# Nanobody variants modelled against shikimate kinase from Trichococcus

Target, Trichococcus shikimate kinase: MGKNIILIGLPGAGKTTLGKLLSNITGFRFIDSDAFIEEKTGKSITDLFQIGEDYFRSIESDAYKEIADFEDTIVSTGGGVVKRSENIVVLKKSGIVYYIDRAVEDITHDIEVSHRPLLKDGLERIYALKAERESLYQEAADFVVKNDKPLEELAAEIIARHYGAGKEGPAHDNPQ

Starting nanobody, numbered sequentially along the chain: EVQLVESGGGLVQAGGSLRLSCVASGITLGNFIHAWYRQPPGNERDWVATIFNDIIVSADSVKGRFTVSRDNAKNTLYLQMNSLEPEDTATYYCWDYRRNIWGQGTLVTVSS

Predicted starting complex, target first:
């Protein structure tokens, strides 16, 4: 009871799909942070970025402050959540952070299986994001969960770590 | 009364095997989420392995050595522990997710 489940990782890491499954299992509310921002502002993420990246990041940080006040919530964060360390500090006040680590090769493989052309810039962007952000994701995470197995196995691991971190045997208190 | 009771712990030499049992009473375990945790002496409780319906997931430290299983006819969760190492010394607990209940624990000591 209580602590939020915060999912971080690259675009295509499976955060939203995993978050919805976790919501069904736990009964927790599911929030996609980008959808939350769009509802709050009345503008698309694309429109906000056109004003400026720093402008978007400020709005994003304000949204994470609001989200951090929720209880019993699963949050699928934007891939850039780690670009401002205060986002992680704020989210950890009420949540446990799980880095969903999916190999770039698996992300690009899903694109190829869909028979969509893979643009050179898109592939290079995914590798660049990994290189740029890997140490940030690792530093931010309370737990690293490798997405190299079926979705139900990921959900089971997260649930086990989430309740194990906050619960002990009889006569034990929750960690503070 | 609802409870989980672990048994099968004890002293074992490194390289040996043990099978832990967790018998549920007052409830039916069913097929949902059940797990094993362990608490080494003087340390925090760690996750060991989970069974979710028929899916089994294990912590990296025990992967390939420990296997969780469930026998619904006996209302019992099992942990098969092979190739035991001194670092596996801990009190082992079973857990039922749906009711968020824990057993009392069974001590496993692995000697070198």
């Amino acid at each position: 009871m209580g602590k939020n489940i915060i999912l971080i990782g690259l675009p295509g890491a499976g955060k939203t799909t995993l978050g919805k499954l976790l919501s069904n299992i736990t009964g927790f509310r599911f929030i996609d942070s980008d959808a939350f921002i769009e509802e709050k502002t009345g503008k698309s993420i694309t429109d906000l970025f056109q004003i400026g990246e720093d402008y978007f990041r400020s709005i994003e940080s304000d949204a994470y402050k609001e989200i951090a006040d929720f209880e019993d919530t699963i949050v699928s964060t934007g891939g850039g959540v780690v670009k401002r360390s205060e986002n992680i500090v704020v989210l950890k006040k009420s949540g446990i952070v799980y880095y969903i680590d999916r190999a770039v090769e698996d992300i690009t493989h899903d694109i190829e299986v869909s028979h969509r052309p893979l643009l050179k810039d898109g592939l290079e962007r995914i590798y660049a994001l990994k290189a740029e952000r890997e140490s940030l994701y690792q530093e931010a995470a309370d737990f690293v969960v490798k997405n190299d197995k079926p979705l139900e196995e990921l959900a089971a691991e997260i649930i086990a770590r989430h309740y194990g971190a906050g619960k002990e045997g009889p006569a034990h208190d929750n960690p503070q | 009364e609802v409870q989980l009771v672990e048994s099968g712990g004890g002293l074992v030499q490194a390289g040996g095997s043990l099978r832990l049992s967790c018998v549920a009473s007052g409830i039916t375990l069913g097929n949902f989420i059940h797990a094993w945790y362990r608490q080494p002496p003087g340390n925090e409780r760690d996750w060991v392995a989970t069974i979710f319906n028929d899916i089994i997931v294990s912590a990296d430290s025990v992967k390939g050595r420990f296997t969780v299983s469930r026998d619904n006819a006996k209302n019992t969760l099992y942990l098969q522990m092979n190739s035991l190492e001194p670092e596996d010394t801990a009190t082992y607990y079973c857990w039922d997710y749906r009711r968020n209940i824990w057993g009392q624990g069974t001590l496993v000591t692995v000697s070198s």

All structures and binding outcomes described here were predicted computationally, and none was measured.

## 1. Ile55Leu + Asn100Ser

Ile55Leu + Asn100Ser made a far poorer predicted binder than the starting nanobody, which remained the working design. Ile55, in CDR2, had rested against the target's helical Glu152 and Glu153, while Asn100, in CDR3, had no consistent partner. The variant could not be placed reliably on the target, so the contacts did not explain the loss.

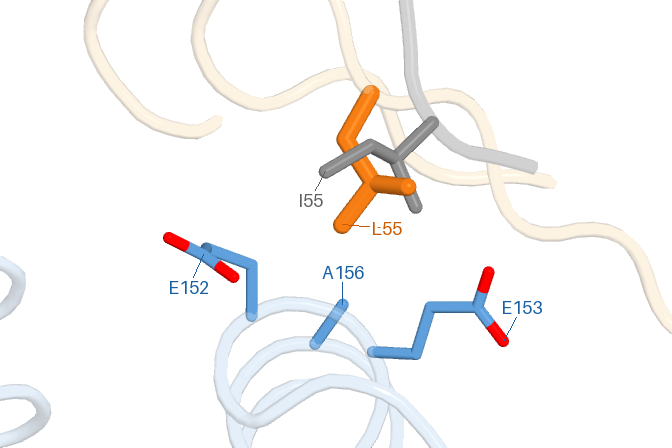
Ile55Leu near target Glu152, Glu153 and Ala156, with the old side chain gray, the new one orange and target residues blue. Throughout, dashed lines are the polar contacts of just the one model drawn; only those that persist from model to model count as bonds in the text.

## 2. Ile55Phe + Tyr97Glu

With Ile55Phe + Tyr97Glu, the modelled interaction became much weaker, and no dependable binding mode emerged. Tyr97, in CDR3, had lain against the target's Ile159 and Tyr163. Burying a carboxylate on such a hydrophobic surface is usually costly, although the bulkier ring at position 55 could also have contributed.

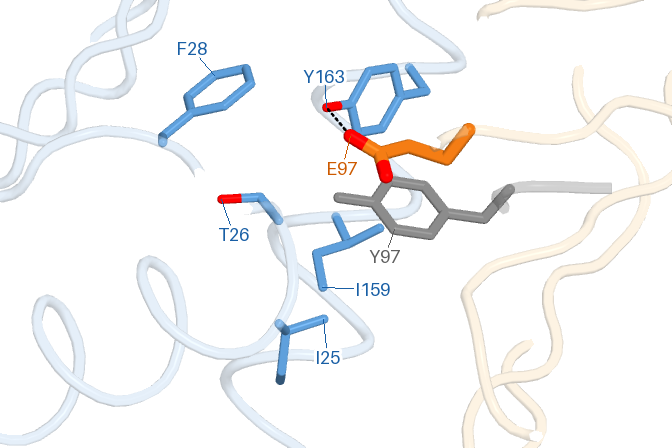
Tyr97Glu beside target Ile25, Thr26, Phe28, Ile159 and Tyr163.

## 3. Phe52Lys + Tyr97Val

Phe52Lys + Tyr97Val underperformed heavily in silico, leaving the nanobody's placement uncertain. Phe52, in CDR2, had covered the target's Ile25 and Ala156. The pair removed aromatic rings from nonpolar surfaces, substituting a charged chain at position 52 and a short one at 97. Either change might have undermined the fit.

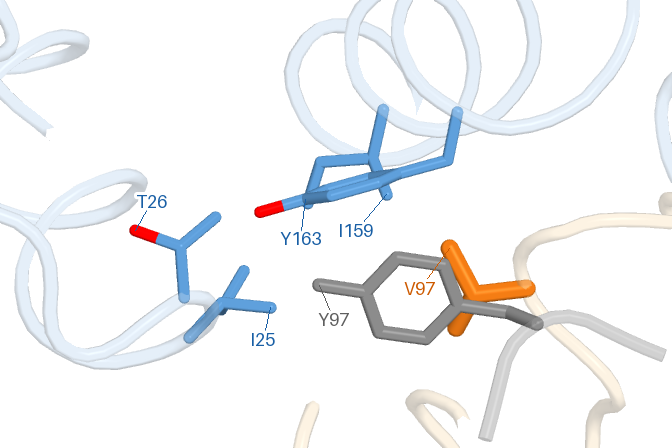
Tyr97Val with target Ile25, Thr26, Ile159 and Tyr163.

## 4. Ile55Leu + Tyr97Leu

Ile55Leu + Tyr97Leu left predicted binding essentially unchanged and was not adopted. Leu55 still met the target's Glu152 and Glu153, and Leu97 still met Ile159 and Tyr163, suggesting that leucine could substitute at both sites. Elsewhere, the nanobody's Arg45 gained a salt bridge to Asp173, Trp95 reached Ile159 and Asn100 reached Tyr163, while Phe52 lost Ala156. Leu55 was tolerated here, so it was unlikely to be the sole cause of the loss in variant 1.

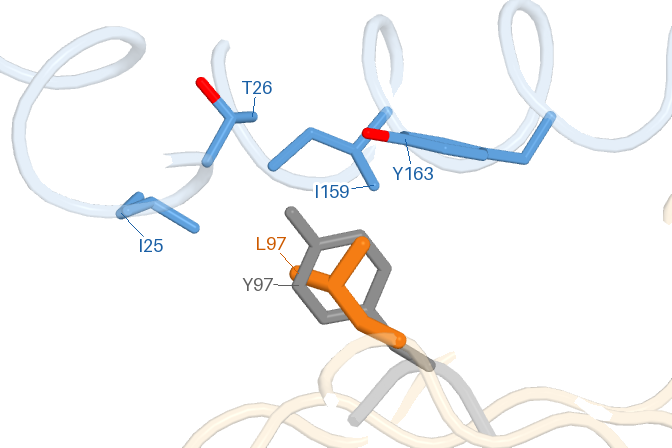
Tyr97Leu alongside target Ile25, Thr26, Ile159 and Tyr163.

## 5. Ile55Leu + Val57Leu

The predicted effect of Ile55Leu + Val57Leu was strongly negative. Val57, in CDR2, had touched the target's Glu153, next to Ile55, but the variant gave no trustworthy complex to compare. Given variant 4, the longer side chain at position 57, alone or together with Leu55, was the likelier cause, perhaps through crowding against the helix.

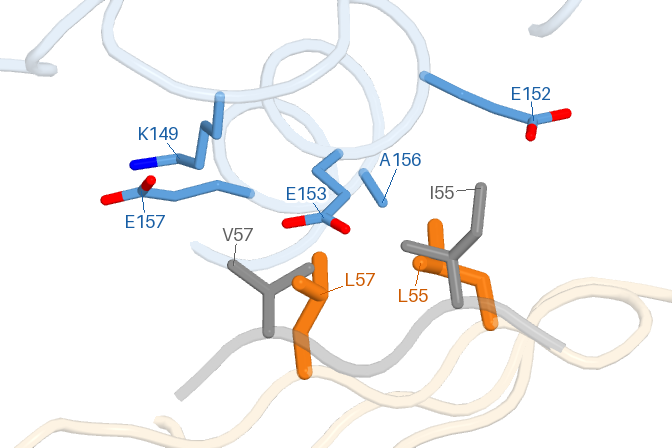
Ile55Leu + Val57Leu near target Lys149, Glu152, Glu153, Ala156 and Glu157.

## 6. Tyr97Phe

Tyr97Phe was predicted to bind better and became the working design. Phe97 kept the target's Ile159 and Tyr163 and also reached Ile25 and Thr26, spanning two helical segments. Removing the hydroxyl probably let the ring settle into this largely nonpolar site without burying a polar group. The nanobody's Glu44 also gained contact with Gly166, whereas its Phe32 lost contact with Ile25.

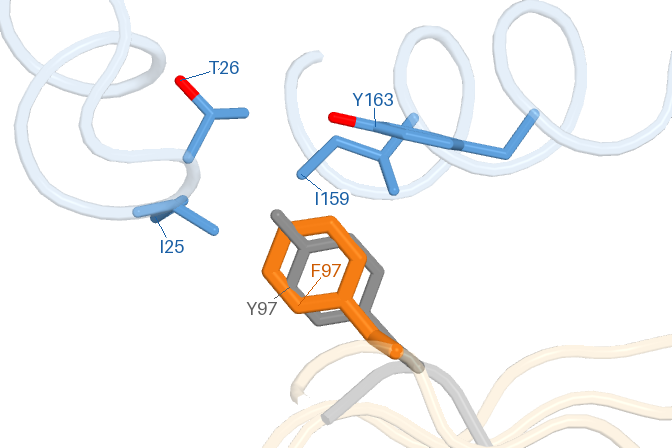
Tyr97Phe among target Ile25, Thr26, Ile159 and Tyr163.

## 7. Val57Trp + Trp95Tyr

Val57Trp + Trp95Tyr was a much poorer predicted binder than the working design, with no reliably defined complex. Val57 had adjoined the target's Glu153, and Trp95, in CDR3, had lain against Ile159 and Tyr163. Extra bulk at 57 may have obstructed the approach, or the smaller ring at 95 may have covered too little surface; the variant did not separate these possibilities.

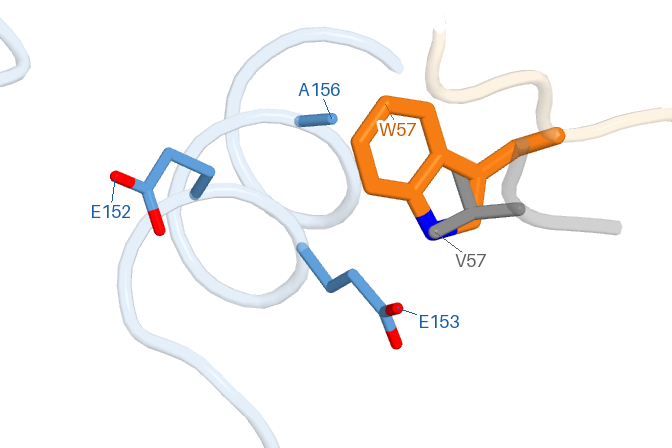
Val57Trp facing target Glu152, Glu153 and Ala156.

## 8. Phe52Trp + Ile55Val

Phe52Trp + Ile55Val strengthened the modelled interaction, and both edits entered the working design. Trp52 retained the target's Ile25 and Glu152 but gave up Ala156, while Val55 kept Glu152 and Glu153. The nanobody's Arg45 lost hydrogen bonds to the backbone of Gly164 and Gly166, so the contacts offered no clear reason for the gain. A broader ring and a smaller neighbour may have fitted well together, but neither edit was tested alone.

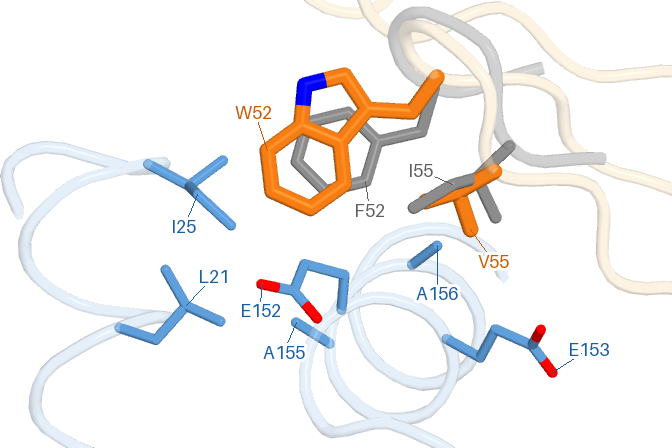
Phe52Trp + Ile55Val with target Leu21, Ile25, Glu152, Glu153, Ala155 and Ala156.

## 9. Val55Tyr + Phe97Glu

Val55Tyr + Phe97Glu was predicted to bind far worse and was dropped. Tyr55 preserved the contacts with the target's Glu152 and Glu153. Glu97, however, held only Ile159, losing Ile25, Thr26 and Tyr163, although the nanobody's Trp95 picked up Ala160. As in variant 2, a charge in the hydrophobic site was a plausible cause, but both variants also carried an aromatic residue at 55.

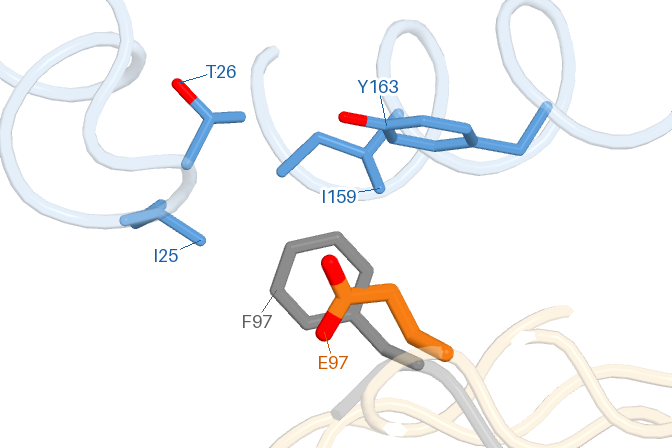
Phe97Glu next to target Ile25, Thr26, Ile159 and Tyr163.

## 10. Phe32Gly + Ile33Met

Phe32Gly + Ile33Met, both in CDR1, outperformed the working design in silico and replaced it. Position 32 had no persistent target contact before or after. Met33 kept the contact that Ile33 had made with the target's Ile159 and added Ala156, which position 52 had earlier vacated. The longer, flexible methionine may have filled that space, though glycine could also have helped by relaxing the loop.

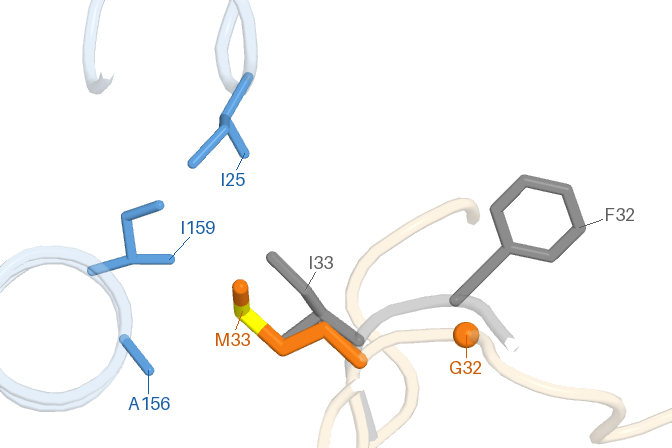
Phe32Gly + Ile33Met near target Ile25, Ala156 and Ile159.

## 11. Val55Ala + Phe97Leu

Val55Ala + Phe97Leu had a negative predicted effect and was set aside. Ala55 only grazed the target's Glu152 and Glu153, and Leu97 kept Ile159 and Tyr163 but lost Ile25 and Thr26. New contacts from the nanobody's Met33 to Ile25 and Thr50 to Ala156, plus a hydrogen bond from Arg45 to the Glu168 backbone, apparently did not compensate for the smaller side chains.

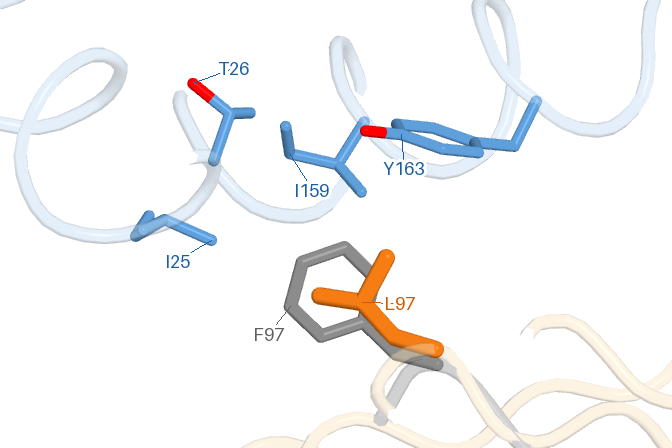
Phe97Leu beside target Ile25, Thr26, Ile159 and Tyr163.

## 12. Trp52Leu + Arg99Ala

After Trp52Leu + Arg99Ala, the modelled interaction was weaker, and neither edit was kept. Leu52 touched the target's Ala156 instead of Ile25 and Glu152, and the nanobody's Met33 gained Ala160. Position 99, in CDR3, merely brushed Pro175 as either arginine or alanine. Loss of the broad ring at 52 was therefore the more plausible explanation, though it was not isolated.

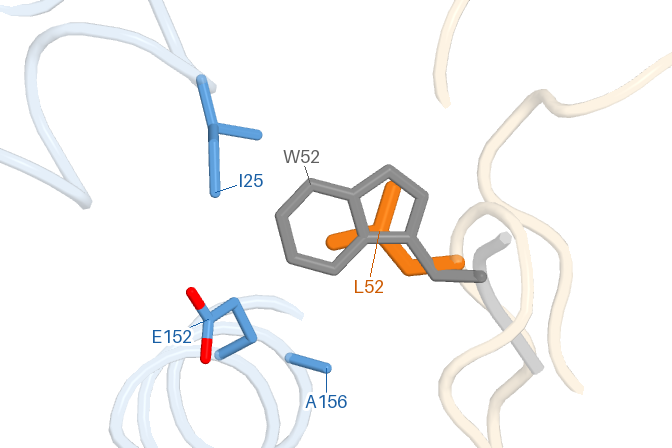
Trp52Leu with target Ile25, Glu152 and Ala156.

## 13. Phe97Leu

Phe97Leu on its own gave a poorer predicted binder, so Phe97 stayed. Leucine again held the target's Ile159 and Tyr163 without reaching Ile25 and Thr26, and this edit could account for the direction of variant 11. Leucine had matched tyrosine's contacts in variant 4, suggesting that phenylalanine's advantage over both lay in bridging to the neighbouring helix.

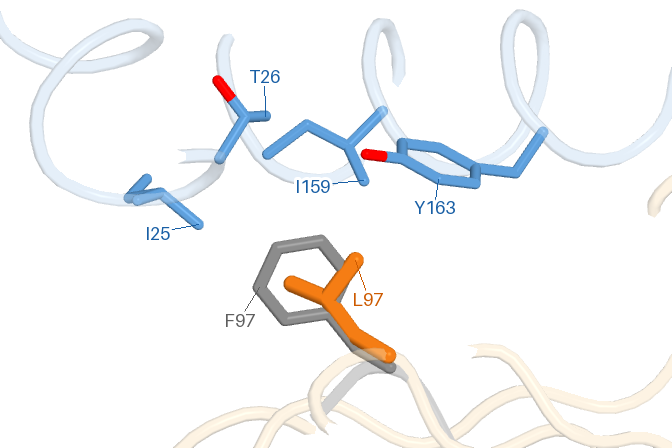
Phe97Leu among target Ile25, Thr26, Ile159 and Tyr163.

## 14. His34Gln

His34Gln made no appreciable difference to predicted binding, and the working design kept histidine. Neither side chain at this CDR1 position engaged the target consistently, which fitted the neutral result of exchanging one polar residue for another.

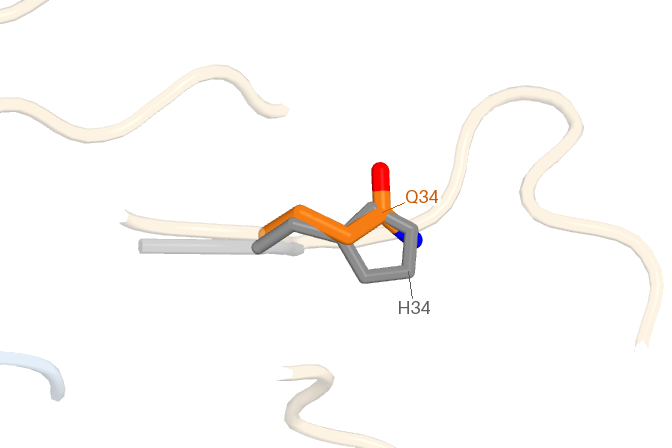
His34Gln, with no target residue near enough to be drawn.

## 15. Val57Phe + Arg99Lys

Val57Phe + Arg99Lys underperformed by a wide margin in silico and was not retained. Phe57 kept the target's Glu153 and added Ala156, but the nanobody's Val55 lost Glu152 and Glu153, and Trp47 lost Arg161. Lys99, like arginine, scarcely met Pro175. The ring at 57 probably wedged its neighbours away from the helix, consistent with variants 5 and 7, although each enlargement of Val57 came with another edit.

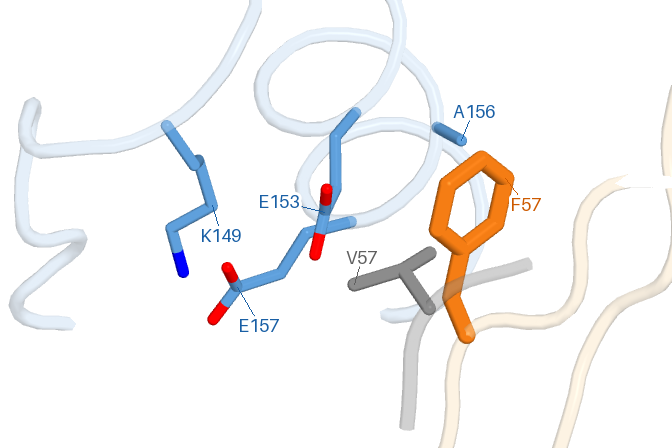
Val57Phe near target Lys149, Glu153, Ala156 and Glu157.

## Final design and what the target favors

The best design was variant 10, carrying Phe32Gly + Ile33Met + Phe52Trp + Ile55Val + Tyr97Phe. It was predicted to bind far better than the starting nanobody, with a confidently modelled interface.

Final sequence: EVQLVESGGGLVQAGGSLRLSCVASGITLGNGMHAWYRQPPGNERDWVATIWNDVIVSADSVKGRFTVSRDNAKNTLYLQMNSLEPEDTATYYCWDFRRNIWGQGTLVTVSS

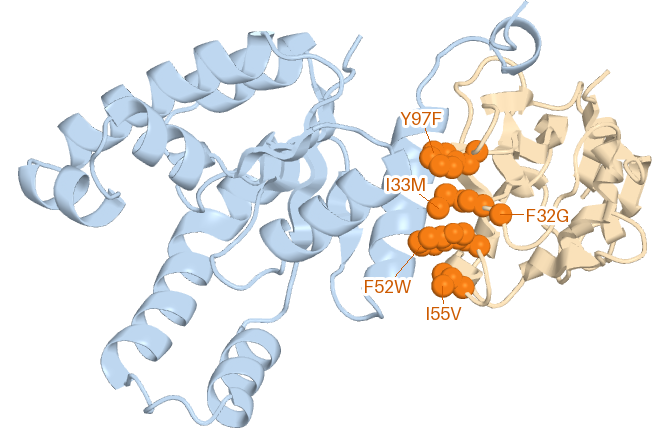
The final complex, with the target pale blue, the nanobody pale orange and side chains that differ from the start as orange spheres.

The predictions favored nonpolar coverage of the target's helical surface from Glu152 to Gly164 and of the adjacent Ile25 and Thr26. The clearest preference was for phenylalanine at nanobody position 97, joining Ile159 and Tyr163 to Ile25 and Thr26. Paired edits supported a large aromatic residue at 52, against Ile25 and Glu152, and a flexible hydrophobic one at 33, against Ala156 and Ile159. Compact valines at 55 and 57 suited the Glu152–Glu153 stretch, probably by resting on the nonpolar stems of the glutamates.

The framework supplied much of the remaining interface, though these residues were never edited. The nanobody's Tyr37 hydrogen-bonded to the backbone of the target's Ala160, and Trp47 lay across Glu157, Ala160 and Arg161. Arg45 hydrogen-bonded to the Gly164 backbone and formed a salt bridge with Asp173, although its contacts varied between models. Tyr93 and Trp102, with Ile101 of CDR3, held the target's C-terminal residues from Pro170 to Pro175, while Trp95 and Asn100 flanked Tyr163.

The predictions disfavored leucine in place of Phe97. On the less direct evidence of paired edits, they also argued against charge at 52 or 97, losing the ring at 52, replacing Trp95 with tyrosine, alanine or an aromatic residue at 55, and enlarging Val57.